User: My target is a DUF411 domain-containing protein from Gammaproteobacteria: MVFWLASPEKEAIAAITVYKSPTCGCCKEWISHLERHDFAVSVVNRNDVLPKKRELGVPTRLYSCHTARVAGYVVEGHVPAEDIMRLLERKPNIRGIGVAGMPIGSPGMEQGSRKDPYTVFAFDKSHNTSVFSRH
My starting antibody Fv is: VH: QVQLLQGGAGLLKPSETLSLTCAVYGGSIYNISLSWIRQPPGKGLEWIGEILVIVYTAYNPSLESRISISVDTSKNQVFLRVRFVTAADTAVYFCSGSFLNTNDGEEETIWGQGTMVTVSS VL: DIVMTQSPLSLPVTPGEPASISCRSSQSLEDEFGDNELVWYLQKPGQAPHLLIYLASKRASGVPGRFSGSGSGTDFTLKISRVEVEDVGVYYCMQSLSYSITFGQGTKLEIK

A model of the two together, with the target as the first chain:
Amino acid sequence: MVFWLASPEKEAIAAITVYKSPTCGCCKEWISHLERHDFAVSVVNRNDVLPKKRELGVPTRLYSCHTARVAGYVVEGHVPAEDIMRLLERKPNIRGIGVAGMPIGSPGMEQGSRKDPYTVFAFDKSHNTSVFSRH
Amino acid sequence: QVQLLQGGAGLLKPSETLSLTCAVYGGSIYNISLSWIRQPPGKGLEWIGEILVIVYTAYNPSLESRISISVDTSKNQVFLRVRFVTAADTAVYFCSGSFLNTNDGEEETIWGQGTMVTVSS
Amino acid sequence: DIVMTQSPLSLPVTPGEPASISCRSSQSLEDEFGDNELVWYLQKPGQAPHLLIYLASKRASGVPGRFSGSGSGTDFTLKISRVEVEDVGVYYCMQSLSYSITFGQGTKLEIK
Repeated sequence: MVFWLASPEKEAIAAITVYKSPTCGCCKEWISHLERHDFAVSVVNRNDVLPKKRELGVPTRLYSCHTARVAGYVVEGHVPAEDIMRLLERKPNIRGIGVAGMPIGSPGMEQGSRKDPYTVFAFDKSHNTSVFSRH
Repeated sequence: QVQLLQGGAGLLKPSETLSLTCAVYGGSIYNISLSWIRQPPGKGLEWIGEILVIVYTAYNPSLESRISISVDTSKNQVFLRVRFVTAADTAVYFCSGSFLNTNDGEEETIWGQGTMVTVSS
Repeated sequence: DIVMTQSPLSLPVTPGEPASISCRSSQSLEDEFGDNELVWYLQKPGQAPHLLIYLASKRASGVPGRFSGSGSGTDFTLKISRVEVEDVGVYYCMQSLSYSITFGQGTKLEIK
């Protein structure tokens, strides 16, 4: 019964649903980043992702190319997997976390050695934001 | 700090194509939602359309058949094209950018200087 | 399209006095989360517009505290608690609920 002794790393940390356009390359790279960190990713393609962002309460100033849901939280944009893991461990009373735009060097936006600074912000239902982590 | 600098032709004849540019300095076009807004002389503001790179492009339905908004990410620039102009297209054309302040997470909005476009007969 | 109607269209004031501008939308600007997608801009003479208020009541960075926004649904108000000479210009409301963004007609605030 050797095949029943599964590696402990094959269980997903959490299930994530990602809403993106069908042709978004940086979104696909971000998804690959999550999968390398043992998230189970489901993709919902939308030609227009804006209605989903509005439904999920993403502040417009945080808008990015994709929106995701994980364990009742919203994740907007190119958030590092480590920050999502921290979110799920700490379970703060917030709506979600996000990285605005597509900062060069963030997960899924790697372009050589260039890395622009970016901040992961927490946001609540009133669109108030606070620093979650800095990169 | 982020700045928007506009360029393009200001005097056109009817039926010509209006071409305007909006160059972003001090920030990345990937992080800015960029809008085109026009203001006919002595009149109010009219939204033309907007683009957030990769995320969406949206147009004023009354102008949609004649306009396009495009980007050149290597130049950090956004372009507006308005085809088949008439005297009704005479206006000051503005680009406006909205983005997140990375220090405090508050929204910032900046405007270009405006370009006066006149369509003559 | 969502029609945005401002009143008054002309607002002469004396410096130091309060001012109030009304904006009405043809349909509710409330999104699924209870936020009102209403923006206020000021265009000072000879300048491009600049942001004052977003989400009906949130003051933009650098905007003085004498400016405040209120309202919900279809009725919104911009208030200036004490008008200063530098506040002259045209005030616009704008809805950002629809992809087809629309502006009010503008309210010209001037010193009498």
How does it sit?

Reply: All structures and binding effects here are computed, not measured. Numbering is sequential along each chain. Heavy-chain CDR-H1 and CDR-H2 lie against target Met102 and Tyr63, while CDR-H3 reaches from target Arg61 to Phe121 and Thr129. The light-chain loops meet target Arg54 and His127.

User: Would light-chain S96T hurt the binder's grip on the target?

Reply: Yes, it is predicted to weaken binding. This CDR-L3 serine's backbone hydrogen-bonds to target Arg54, and the threonine design finds no reliable placement. Branching may disturb the loop's shape.

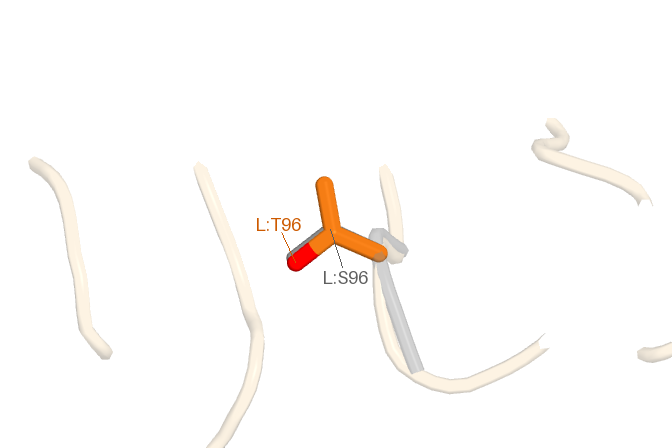
Light-chain S96T is overlaid on the parent's pose, old side chain gray and new orange, with no target residues (blue elsewhere) near enough to draw. Throughout, dashed lines are the polar contacts of just the one model drawn; the text counts only contacts that most of the models share.

User: What is your verdict on heavy-chain I54F: help, hindrance or neither?

Reply: A predicted help. In CDR-H2, isoleucine touches target Cys26, whereas phenylalanine rests on target Met102, and aromatic rings pair well with methionine. Heavy-chain Tyr30 also gains target Ile104. This becomes the parent sequence.

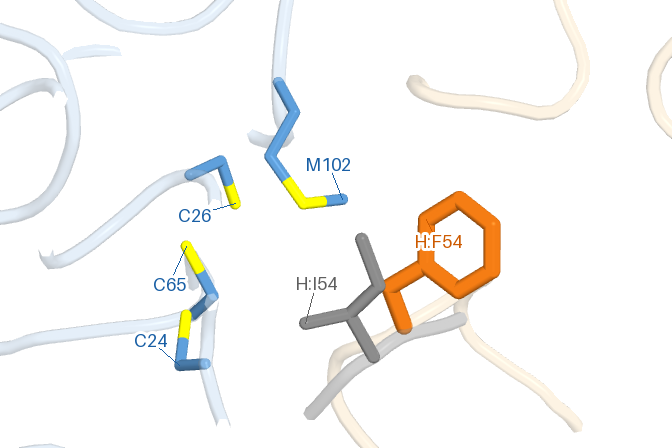
Heavy-chain I54F is shown with target Cys24, Cys26, Cys65 and Met102.

User: Does heavy-chain F54E+T102D make the association less stable?

Reply: Yes, in the predictions. Glutamate still touches target Met102, but puts charge against a nonpolar side chain. The CDR-H3 aspartate keeps hydrogen bonds to target Thr119 and Arg134. Losing the ring is a plausible cost, though neither substitution is tested alone.

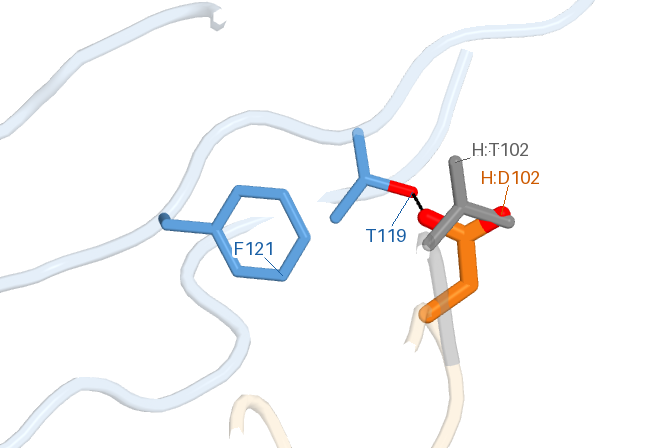
Heavy-chain T102D is shown with target Thr119 and Phe121.

User: Does heavy-chain L100F compromise recognition?

Reply: Yes, predicted recognition suffers badly. This CDR-H3 leucine nestles among target Arg61, Leu62, Ala100 and Phe121. Phenylalanine leaves the pose uncertain, suggesting that the pocket cannot take a rigid ring.

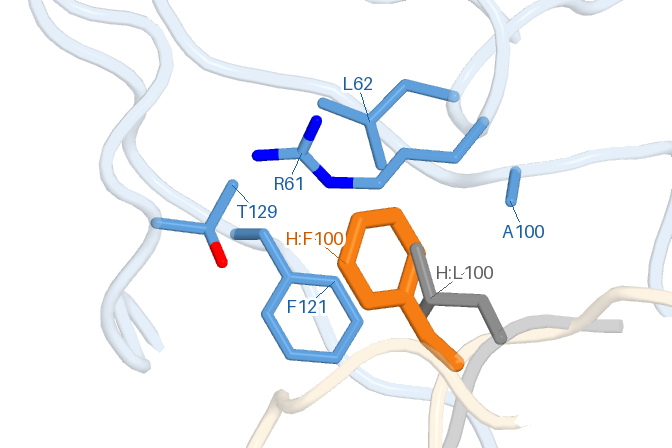
Heavy-chain L100F is shown with target Arg61, Leu62, Ala100, Phe121 and Thr129.

User: True or false: with heavy-chain V55W, the design binds less well than the parent sequence.

Reply: True, predicted binding is much weaker. The CDR-H2 valine sits against target Ser64. Tryptophan gives no dependable complex, probably because it is too large for that spot.

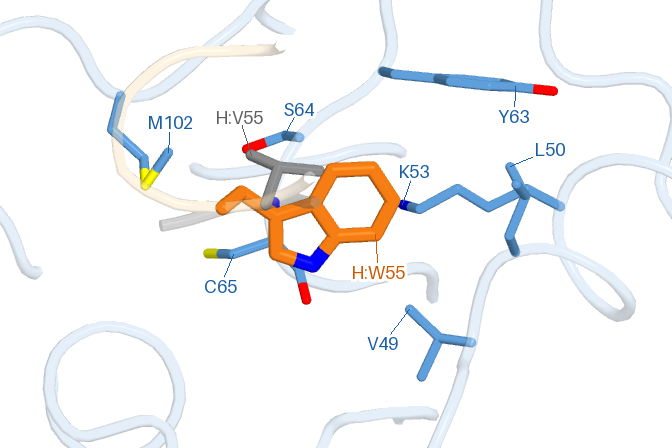
Heavy-chain V55W is shown with nearby target residues, including Tyr63, Ser64 and Met102.

User: Would light-chain E32S loosen the grip?

Reply: Yes, binding is expected to weaken. The CDR-L1 glutamate only grazes target Arg54 and Glu55, and serine grazes just Arg54. These contacts explain little, though longer-range attraction to the arginine may be lost.

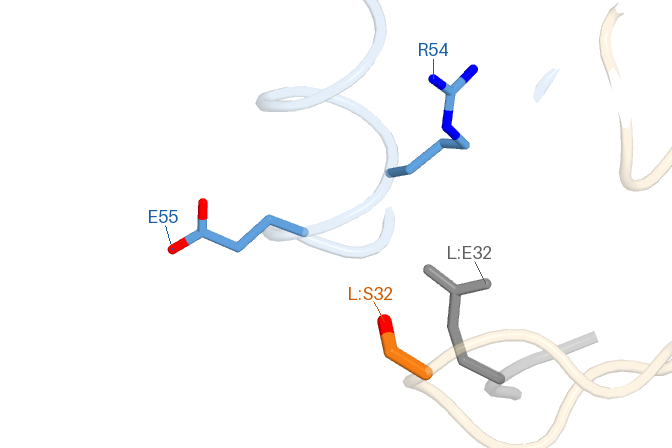
Light-chain E32S is shown with target Arg54 and Glu55.

User: Is heavy-chain N31Y + light-chain L97E a help or a hindrance?

Reply: A large predicted help. In CDR-H1, asparagine skims target Ala100 through Pro103, while tyrosine settles on Ala100. In CDR-L3, leucine has no lasting contact in the parent, while glutamate makes a salt bridge and a backbone hydrogen bond with target Arg54. Heavy-chain Glu50 also pairs with target Arg61. Matching charges may matter, but the credit cannot be divided. Both substitutions enter the parent sequence.

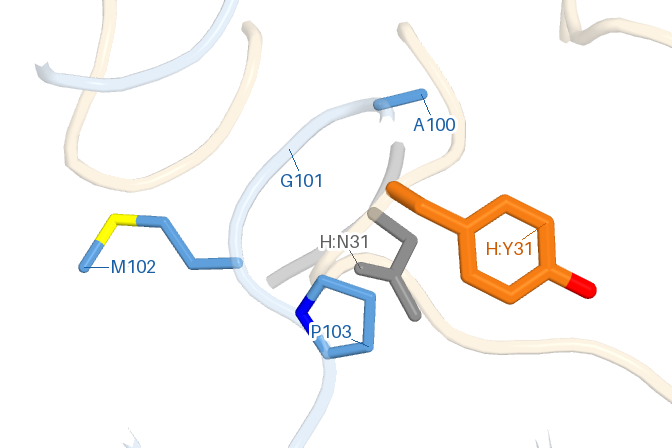
Heavy-chain N31Y is shown with target Ala100, Gly101, Met102 and Pro103.

User: Does heavy-chain G105Y destabilize the association?

Reply: Yes, the modelled association is far less stable. This CDR-H3 glycine hydrogen-bonds through its backbone to Thr129 in a target strand. Tyrosine yields no trustworthy pose, perhaps because so close an approach leaves little room.

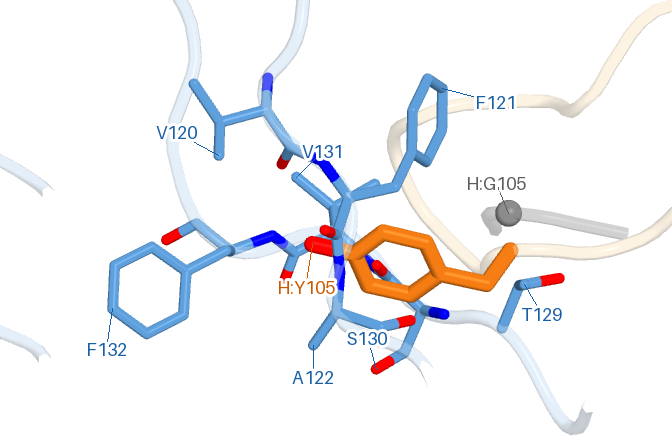
Heavy-chain G105Y is overlaid on the parent's pose near target residues including Phe121 and Thr129.

User: Does heavy-chain G105Q compromise recognition?

Reply: Yes, severely in the predictions. Where glycine bonds to target Thr129, glutamine also leaves the placement unresolved. Even a flexible, polar side chain seems troublesome at this size.

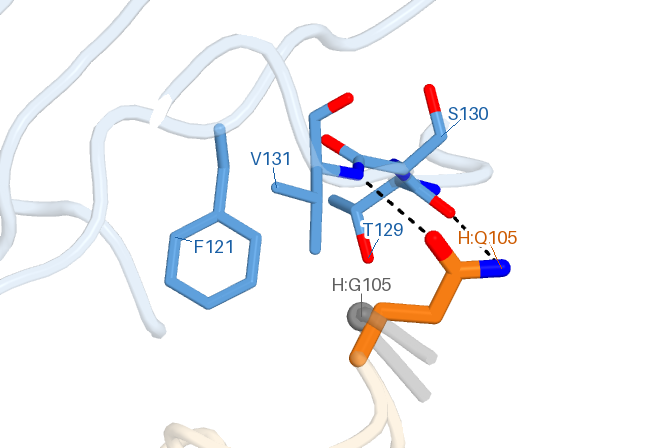
Heavy-chain G105Q is shown with target Phe121, Thr129, Ser130 and Val131.

User: True or false: light-chain D35V binds less well than the parent sequence.

Reply: False, it is predicted to bind better. The CDR-L1 aspartate lies against target Ser126 and His127 and hydrogen-bonds to the histidine. Valine loses the bond but keeps the packing, and light-chain Leu55 joins it on His127. Covering this patch may be easier without a charge to strip of water. Valine is carried forward.

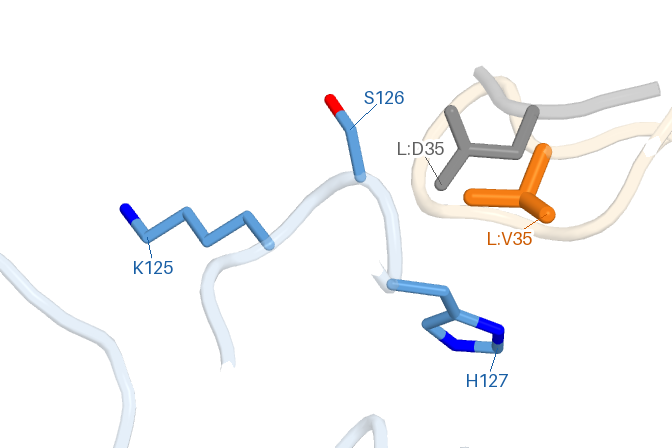
Light-chain D35V is shown with target Lys125, Ser126 and His127.

User: Would heavy-chain G105Y hurt the grip of this new parent sequence?

Reply: Yes, predicted binding weakens. This time tyrosine finds a pose, keeping the backbone bond to target Thr129 and touching target Phe121, Ser130 and Val131. However, heavy-chain Asn103 loses its bond to target Arg134, and heavy-chain Val55 leaves target Met102. The added contacts apparently do not repay the bulk.

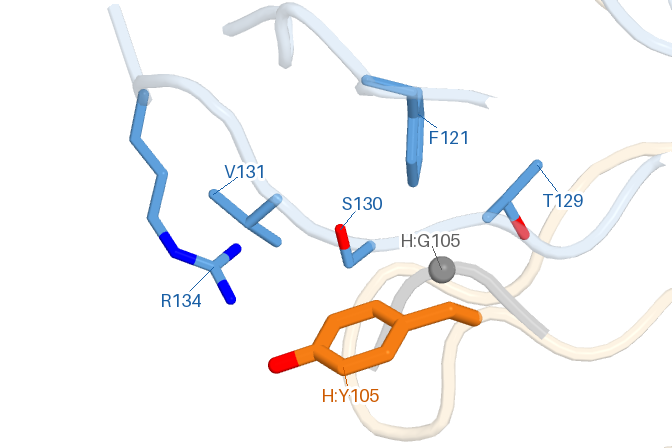
Heavy-chain G105Y is shown with target Phe121, Thr129, Ser130, Val131 and Arg134.

User: What is your verdict on heavy-chain F99D?

Reply: A major predicted hindrance. The CDR-H3 phenylalanine only brushes target Arg61, and aspartate makes no persistent contact. Yet heavy-chain Ser33, Glu50 and Ser98 all lose hold of that arginine. The ring may support the surrounding loops from within.

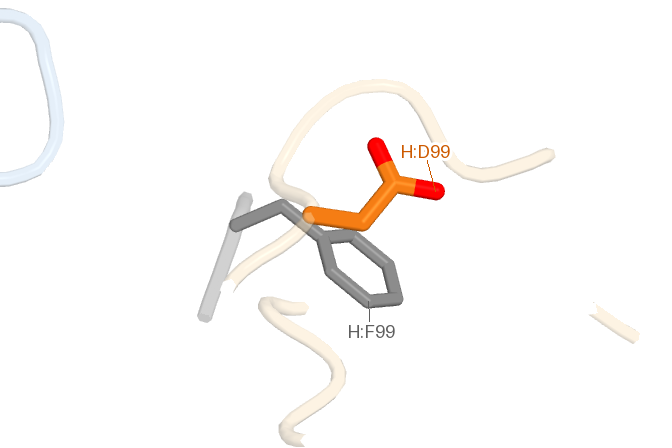
Heavy-chain F99D is shown with no target residue close enough to draw.

User: Does heavy-chain Y30N make the association less stable?

Reply: No, predicted stability is about the same. The CDR-H1 tyrosine lies across target Met102, Ile104 and Met109. Asparagine gives up that packing but keeps the backbone-to-backbone bond with Met102 and adds a side-chain bond to its backbone, which may compensate. The parent keeps tyrosine.

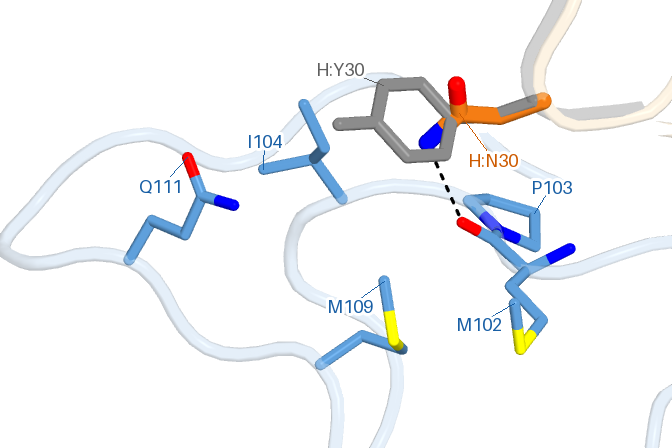
Heavy-chain Y30N is shown with target Met102, Pro103, Ile104, Met109 and Gln111.

User: Does light-chain K58L compromise recognition?

Reply: No, modelled recognition is essentially unaffected. The CDR-L2 lysine hydrogen-bonds to target Asn128, which leucine hardly reaches, so that bond seems to contribute little. Lysine stays.

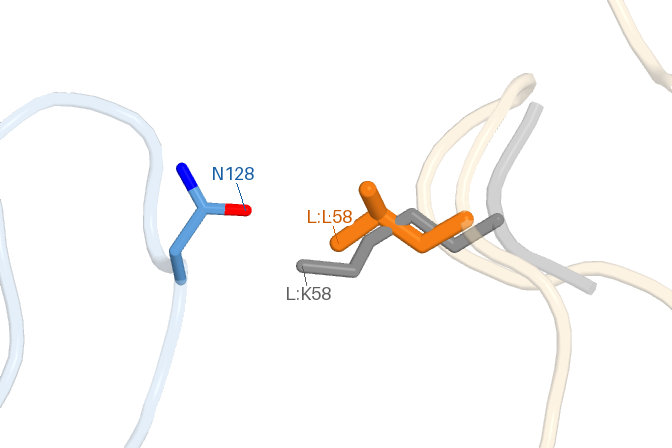
Light-chain K58L is shown with target Asn128.

User: True or false: heavy-chain Y56R + light-chain S98D binds less well than the parent sequence.

Reply: False, it is predicted to bind about as well. The CDR-H2 tyrosine rests on target Tyr63, whereas arginine merely skims target Leu50. In CDR-L3, serine and aspartate both just graze target Arg54. Heavy-chain Ser33 and Glu50 release target Arg61 while light-chain Glu37 bonds to target Thr60, so gains may offset losses. Neither substitution is kept.

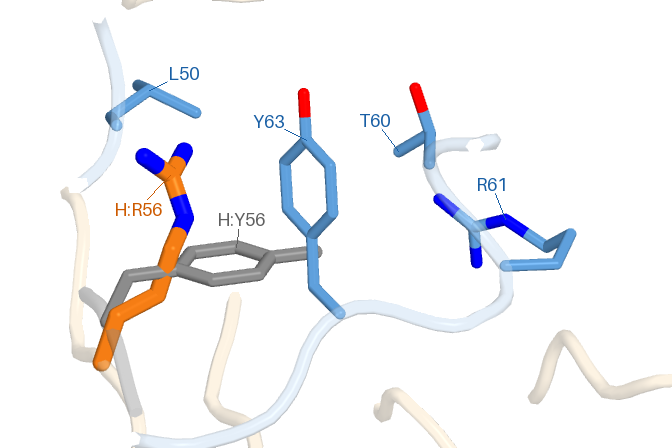
Heavy-chain Y56R is shown with target Leu50, Thr60, Arg61 and Tyr63.

User: Would heavy-chain G105S hurt the grip?

Reply: No, predicted binding holds steady. Serine keeps glycine's bond to target Thr129, touches target Phe121 and Ser130, and bonds to the backbone of target Val131. Heavy-chain Asn103 loses target Arg134, as it does with tyrosine, so that loss alone cannot explain tyrosine's penalty. Size seems the likelier cause. Glycine stays.

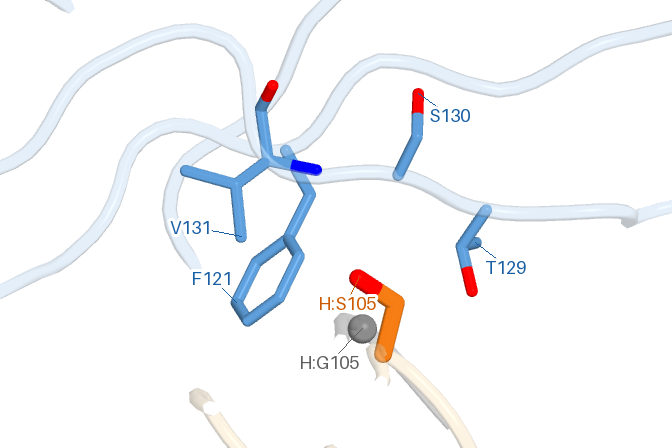
Heavy-chain G105S is shown with target Phe121, Thr129, Ser130 and Val131.

User: Which design is best overall, and what does this target want?

Reply: The best carries heavy-chain N31Y+I54F and light-chain D35V+L97E, and is predicted to bind far better than the start: VH: QVQLLQGGAGLLKPSETLSLTCAVYGGSIYYISLSWIRQPPGKGLEWIGEILVFVYTAYNPSLESRISISVDTSKNQVFLRVRFVTAADTAVYFCSGSFLNTNDGEEETIWGQGTMVTVSS VL: DIVMTQSPLSLPVTPGEPASISCRSSQSLEDEFGVNELVWYLQKPGQAPHLLIYLASKRASGVPGRFSGSGSGTDFTLKISRVEVEDVGVYYCMQSESYSITFGQGTKLEIK

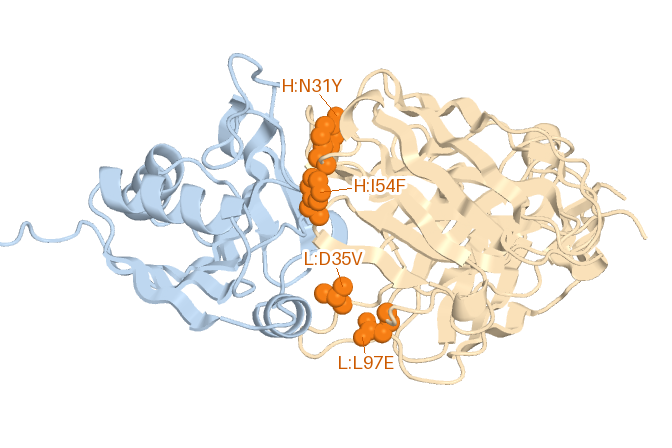
The final complex shows the target in pale blue, the binder in pale orange and the substituted side chains as orange spheres.

The predictions favor an aromatic ring at heavy-chain 54 against target Met102, a snug leucine at heavy-chain 100 beside target Leu62 and Phe121, and a small nonpolar residue at light-chain 35 by target His127. They favor acidic residues near target Arg54: light-chain Glu32, and light-chain Glu97, whose gain comes jointly with heavy-chain Tyr31. Heavy-chain Ser33 and Glu50 engage target Arg61, apparently supported by heavy-chain Phe99. Heavy-chain 105 needs glycine or serine against the target's Thr129 strand.

Heavy-chain 30 and light-chain 58 appear more forgiving. The predictions argue against bulkier side chains at heavy-chain 55, 100 and 105, branching at light-chain 96, and charge in place of heavy-chain Phe99.